Designing a nanobody against a DUF5615 protein

The target is a DUF5615 domain-containing protein from Nitrososphaerota, possibly a single domain of it.

Target sequence: MKKKYMTDAHLSGLAKELKAKGIDCETVHRRMRGNDDSSVKISDPEIVKFLSGKKGLTLITLDSELAEYCAQLHIPCIRVQDIVASYIDLSL

Starting nanobody, numbered sequentially along the chain: QVQLVESGGALVQPGGSLRLSCAASGFTLSGKIVRWYRQAPGKEREWVAGMYLKYDVTSYEDSVKGRFTISRDDARNTVYLQMNSLKPEDTAVYYCNVYRSYNYWGQGTQVTVSS

Predicted starting complex, target first:
Amino acid sequence: MKKKYMTDAHLSGLAKELKAKGIDCETVHRRMRGNDDSSVKISDPEIVKFLSGKKGLTLITLDSELAEYCAQLHIPCIRVQDIVASYIDLSL
Amino acid sequence: QVQLVESGGALVQPGGSLRLSCAASGFTLSGKIVRWYRQAPGKEREWVAGMYLKYDVTSYEDSVKGRFTISRDDARNTVYLQMNSLKPEDTAVYYCNVYRSYNYWGQGTQVTVSS
């Protein structure tokens, strides 16, 4: 199964960078609505419902509440803050 | 006082069906995420399915997809797990769970799938 990623709207720059590296990644707006117009918000429940119906799709988000809902429902999700903290892993 | 009570566990033949209930008292399930877990003898408790009641969003472990369905009855403050096409490997004690600062668990209901 080829892994695919979806970012929240605040991470459109990350999506562009990952795409440039050959990773299948788009914003929530691009994957769910077919455009990059973030002026119309997509609700957390809509995002979770969309993700629950897809195999091989992982959310990348800065939204801790959305990430928690995904975790409780065993929906693949990367909370960016956790990755950054793990990489830094400083005893200071 | 907060309580979760599972019921509906039984002995059934392979290919049979059961509906489990998870009834809550002391709080409202509406707006919560309710999860089903199961534990077979000698194994660790494993996640089976979950439902975010506010939005009717469900998620299932791969081995039960298409066979198990979560539903809800808000009037009875109850969540159900409909289990179809049961297999011997589904034999376990089934627990419902809600996280509210802590994980709240019921006492479990035994499901046995045997010839």

Every structure and outcome here is a model's prediction, and none is a lab measurement.

The first variant combines Y52F and V57S in the nanobody's CDR2, and their predicted effect is to weaken binding. Y52F removes a hydroxyl from an aromatic ring, while V57S swaps a small hydrophobic side chain for a polar one. Neither the starting design nor the variant settles into a reliable pose, so contacts cannot explain the loss. The starting design remains the template, the best design so far.

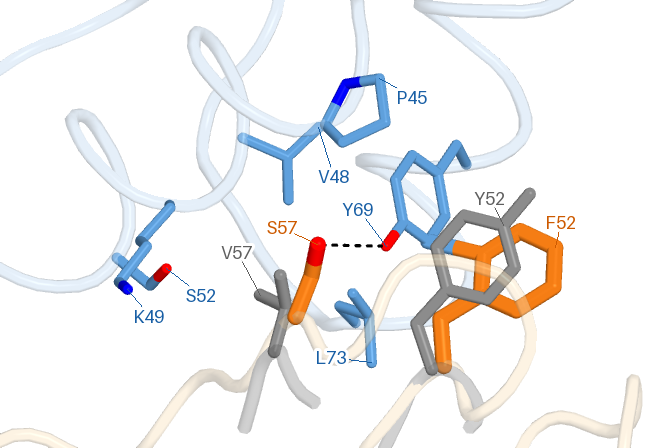
V57S and Y52F near target P45, V48, K49, S52, Y69 and L73, with old side chains in gray, new ones in orange and target residues in blue. Only one of the repeated predictions is pictured each time, with dashes for its possible hydrogen bonds; the text follows the consensus of the predictions, so the two can differ.

For I33Y, in CDR1, predicted binding goes down. A branched aliphatic side chain becomes a larger aromatic one, which may be harder to fit, but the placement on the target is too uncertain to tell.

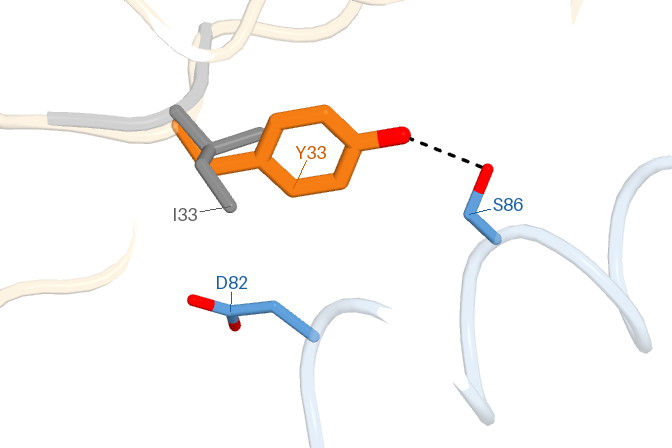
I33Y with target D82 and S86, the old binder laid onto the new pose.

With V57S alone, the nanobody is a weaker predicted binder than the template. The serine is therefore unfavorable even without Y52F. The pose is still unresolved, though the loss could mean that this position prefers a hydrophobic side chain.

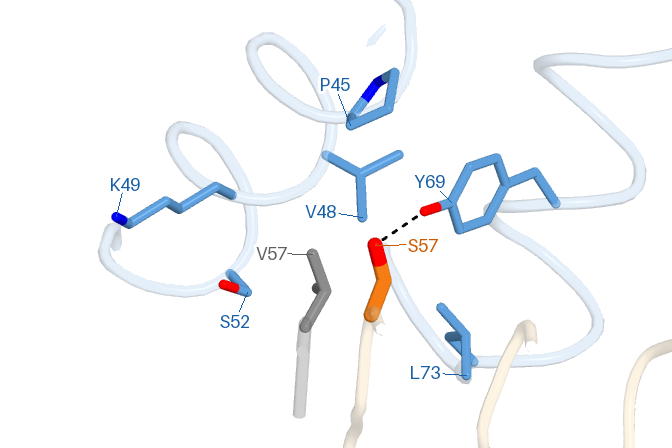
V57S with target P45, V48, K49, S52, Y69 and L73.

Y99L, in CDR3, leaves modelled binding about where it is. Trading the aromatic ring for leucine brings no clear pose and no clear benefit, so the template keeps its tyrosine.

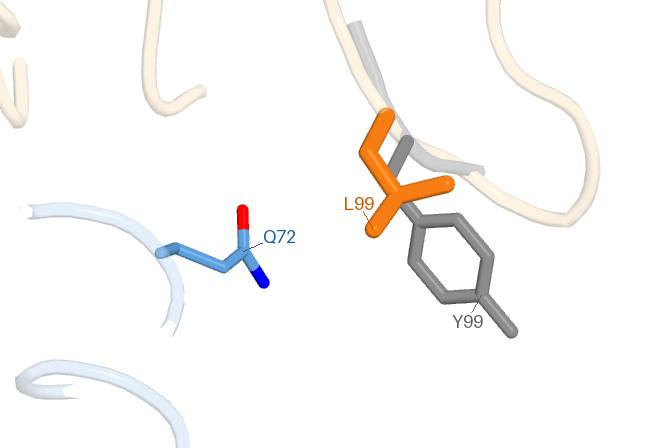
Y99L with target Q72.

With S59L, in CDR2, the predicted direction is downward. Leucine adds bulk and removes a hydroxyl that can form hydrogen bonds. Either change might matter, and there are no dependable contacts to decide between them.

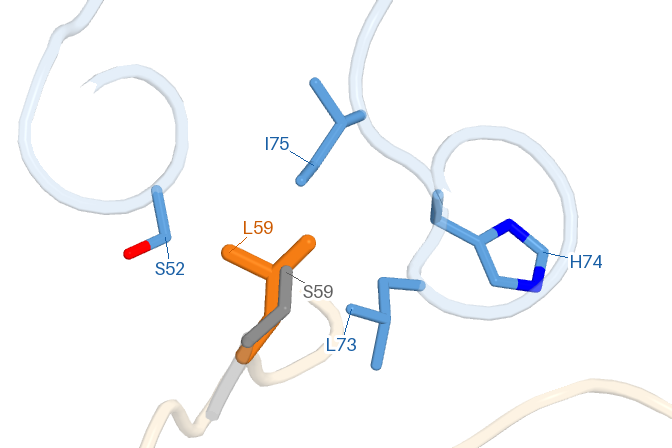
S59L with target S52, L73, H74 and I75.

The variant carrying both Y52F and S59L is also expected to bind less well than the template. Its pose stays uncertain. Since S59L is unfavorable by itself, all we learn about the phenylalanine is that it does not rescue the leucine.

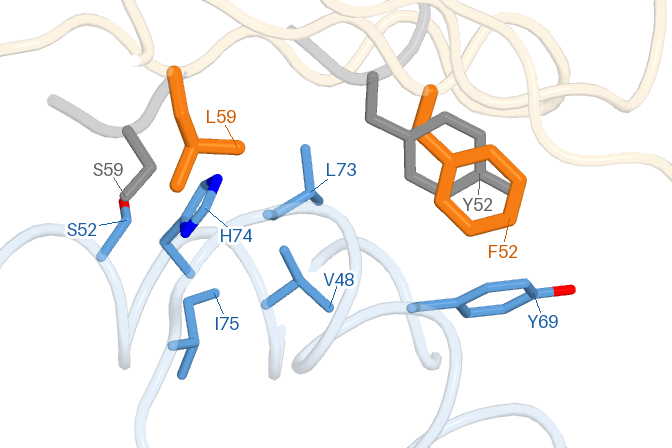
S59L and Y52F with target V48, S52, Y69, L73, H74 and I75.

What Y55L does to predicted binding is weaken it. This CDR2 position stays hydrophobic but loses its flat ring and hydroxyl. The model cannot place either version with confidence, so the cause is unclear.

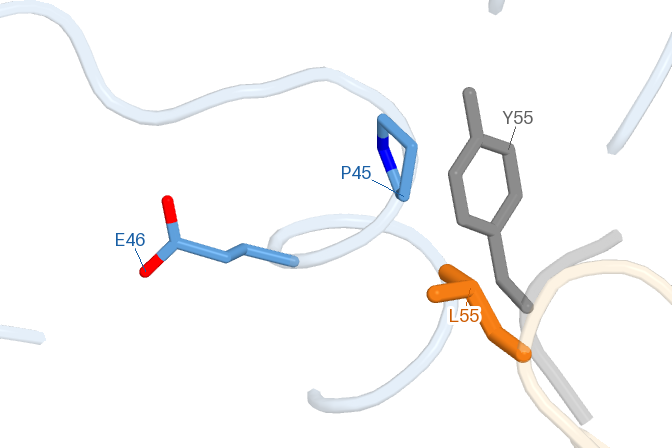
Y55L with target P45 and E46.

G50L sends computed binding down as well. It puts a bulky side chain at the start of CDR2, where glycine has none. Crowding is a possible reason, although no trustworthy pose exists to show it.

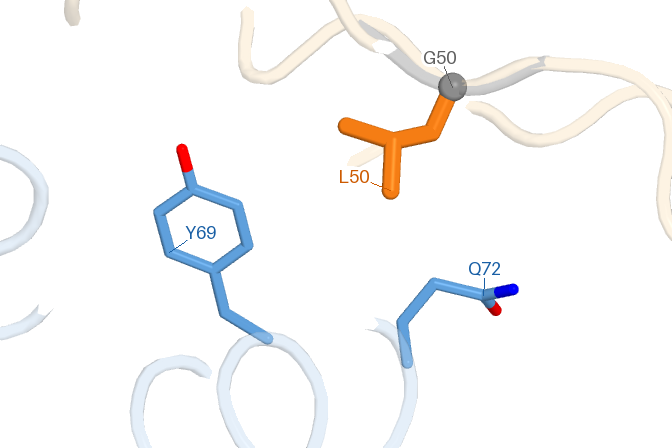
G50L with target Y69 and Q72, the old binder laid onto the new pose.

Pairing Y52L with V57S gives a weaker predicted binder, again without a settled pose. V57S is already unfavorable alone, so the leucine cannot be judged separately.

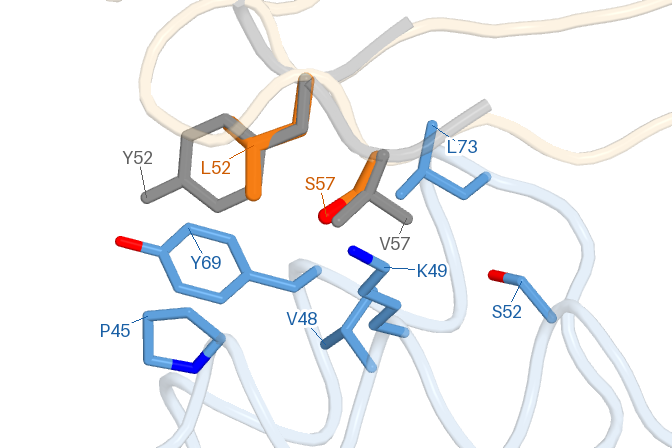
V57S and Y52L with target P45, V48, K49, S52, Y69 and L73.

R35Y in CDR1 and V57E in CDR2 together weaken modelled binding. One removes a positive charge and the other adds a negative charge in place of a hydrophobic group. With no reliable pose, the loss cannot be pinned on either, and the starting design is still the template.

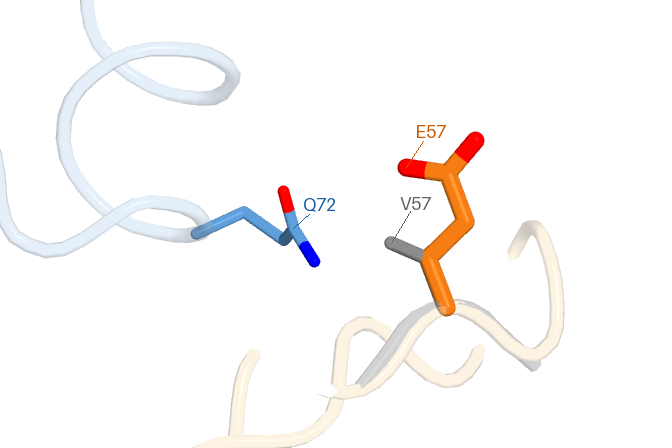
V57E with target Q72, the old binder laid onto the new pose.

For Y52D, predicted binding goes sharply up. The nanobody now takes a confident pose, in which its D52 hydrogen-bonds to target Y69 and packs against it. A carboxylate is a good acceptor for a tyrosine hydroxyl, and aspartate is short enough to let the two surfaces approach closely. That pairing plausibly anchors CDR2, and this variant becomes the template.

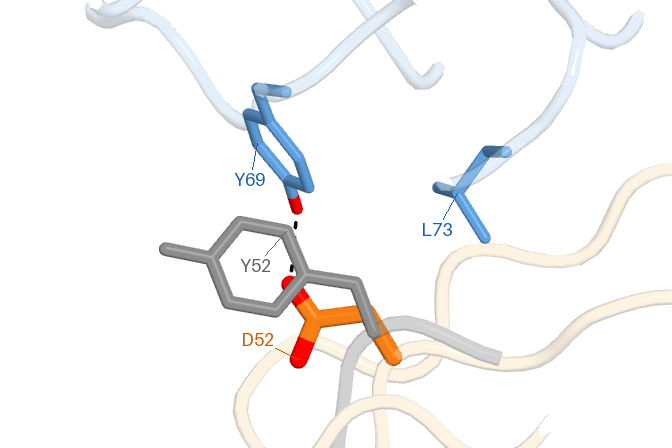
Y52D with target Y69 and L73.

Adding G31N in CDR1 and Y102R in CDR3 makes a stronger predicted binder than that template. Neither position touches the target consistently, before or after, so contacts do not explain the gain. An indirect effect on loop shape or charge is possible, and neither mutation can take the credit alone. Both are carried forward alongside Y52D.

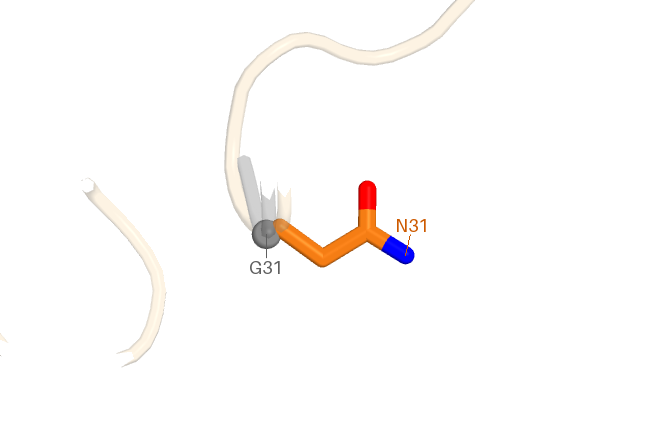
G31N, with no target residue close enough to be drawn.

Y55R, in CDR2, weakens predicted binding by a wide margin. The template's Y55 rests against target P45. The arginine keeps that contact and also reaches target Y69, while the nanobody's K65 gains a hydrogen bond to the backbone of target S52. Extra contacts evidently need not make a better interface. An aromatic face stacks well on a proline ring, and a flexible, charged chain is probably a poor substitute.

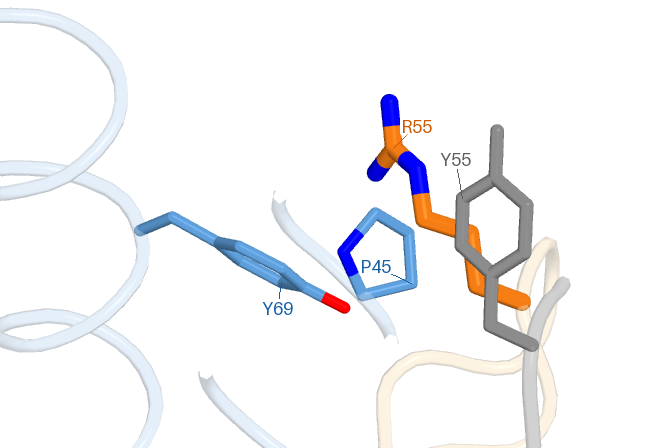
Y55R with target P45 and Y69.

With S59R, modelled binding moves downward. The nanobody's S59 packs against target L73 and hydrogen-bonds to its backbone. Arginine spreads across target S52, L73 and I75 and bonds to the backbone of H74 instead. Taken with the earlier S59L result, this suggests that the site suits a small polar side chain that can bond to the backbone of target L73 at close range.

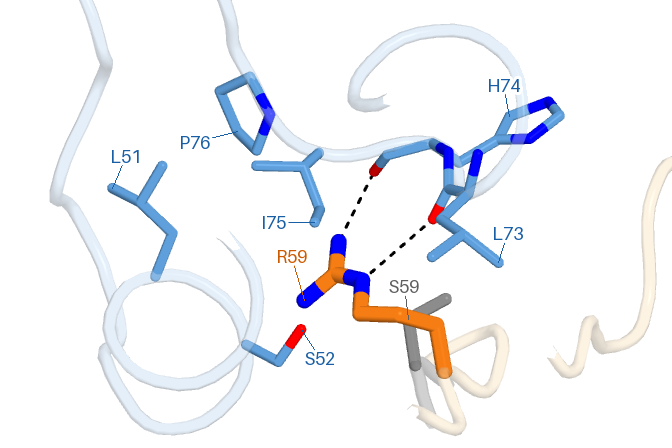
S59R with target L51, S52, L73, H74, I75 and P76.

D52Y, which restores the original residue, gives a far weaker predicted binder than the template. The tyrosine still lies against target Y69, but the hydrogen bond is gone, and the nanobody's V57 loses touch with target L73. The larger ring may both forfeit the polar anchor and push nearby packing apart. Aspartate is thus favored with or without G31N and Y102R, and it stays.

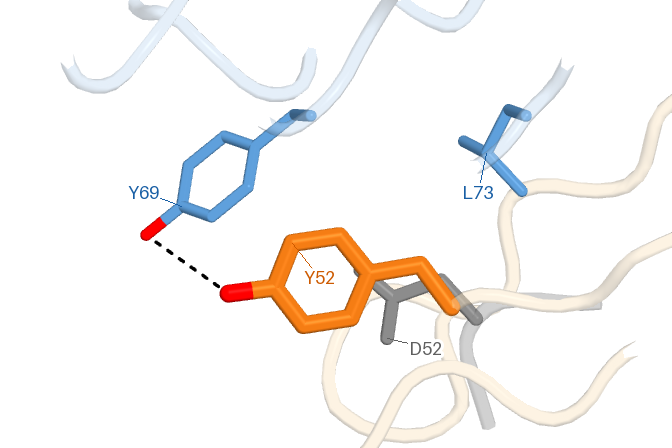
D52Y with target Y69 and L73.

Tried on the current template, Y55L weakens computed binding. Leucine keeps the tyrosine's contact with target P45, and its backbone picks up a hydrogen bond to target K49, yet that is not enough. Leucine fares worse on both templates and arginine fares much worse on this one, which points to the aromatic ring as the useful feature.

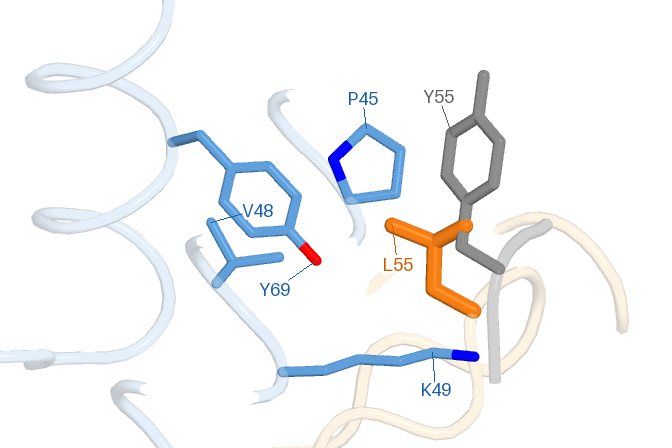
Y55L with target P45, V48, K49 and Y69.

For D56N, in CDR2, predicted binding moves neither up nor down to any clear degree. The aspartate only grazes target K49, and the asparagine does the same. Removing the negative charge costs little, so the pair is probably not an important salt bridge. The template keeps D56.

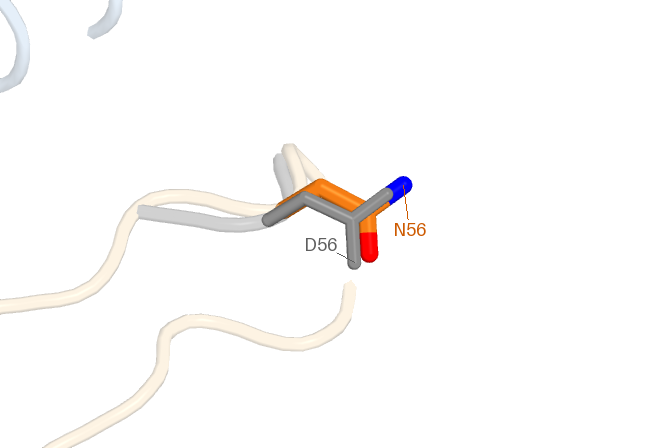
D56N, with no target residue close enough to be drawn.

With V57I, the nanobody is expected to bind more strongly than the template. Its V57 sits against target V48, K49 and L73, and isoleucine keeps all of these while extending to P45. The extra carbon seems to fill this largely hydrophobic patch better, which fits the earlier loss with serine. The backbone of the nanobody's T58 loses a hydrogen bond to target S52, but the balance is still favorable and the mutation is kept.

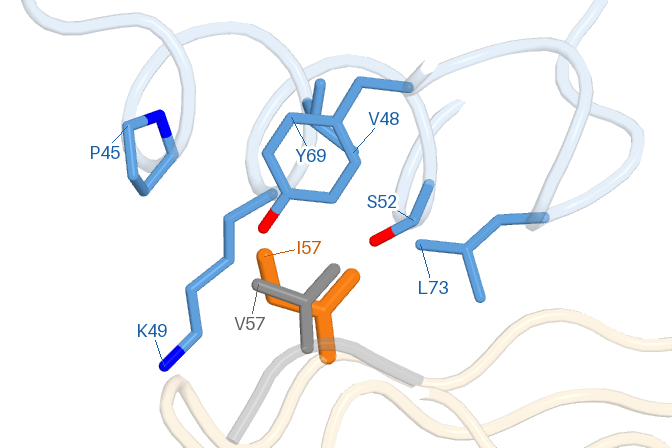
V57I with target P45, V48, K49, S52, Y69 and L73.

The best design overall carries G31N, Y52D, V57I and Y102R. It has a confidently modelled interface and is predicted to bind far better than the starting nanobody.

Final sequence: QVQLVESGGALVQPGGSLRLSCAASGFTLSNKIVRWYRQAPGKEREWVAGMDLKYDITSYEDSVKGRFTISRDDARNTVYLQMNSLKPEDTAVYYCNVYRSRNYWGQGTQVTVSS

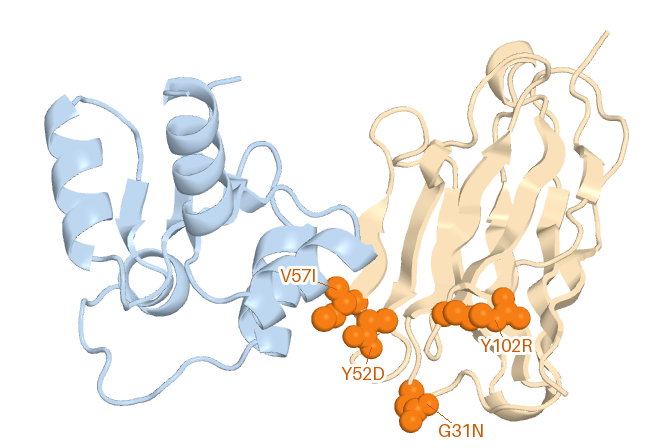
The whole final complex, with the target in pale blue, the binder in pale orange and the side chains that differ from the start as orange spheres.

The predictions favor a binder that covers the target's helical residues P45, V48, K49, Y69, Q72 and L73, mainly with CDR2. The clearest preference is for aspartate at nanobody position 52, hydrogen-bonded to target Y69. Around it, they favor an aromatic ring at 55 against target P45, a branched hydrophobic side chain at 57 (isoleucine over valine) against target P45, V48, K49 and L73, and a small serine at 59 bonded to the backbone of target L73. The nanobody's I33 adds packing against target Y69, Q72 and L73, and its framework W47, never varied here, meets target H74 in a loop. N31 and R102 help as a pair, for reasons the contacts do not reveal.

The substitutions to avoid in the nanobody, by these predictions, are tyrosine at 52, leucine or arginine at 55 or 59, and serine at 57. Tyrosine at 33 and leucine at 50 also score poorly, though only in designs without a settled pose. Throughout, the model seems to reward a side chain that matches its site in size and chemistry more than one that simply touches more of the target.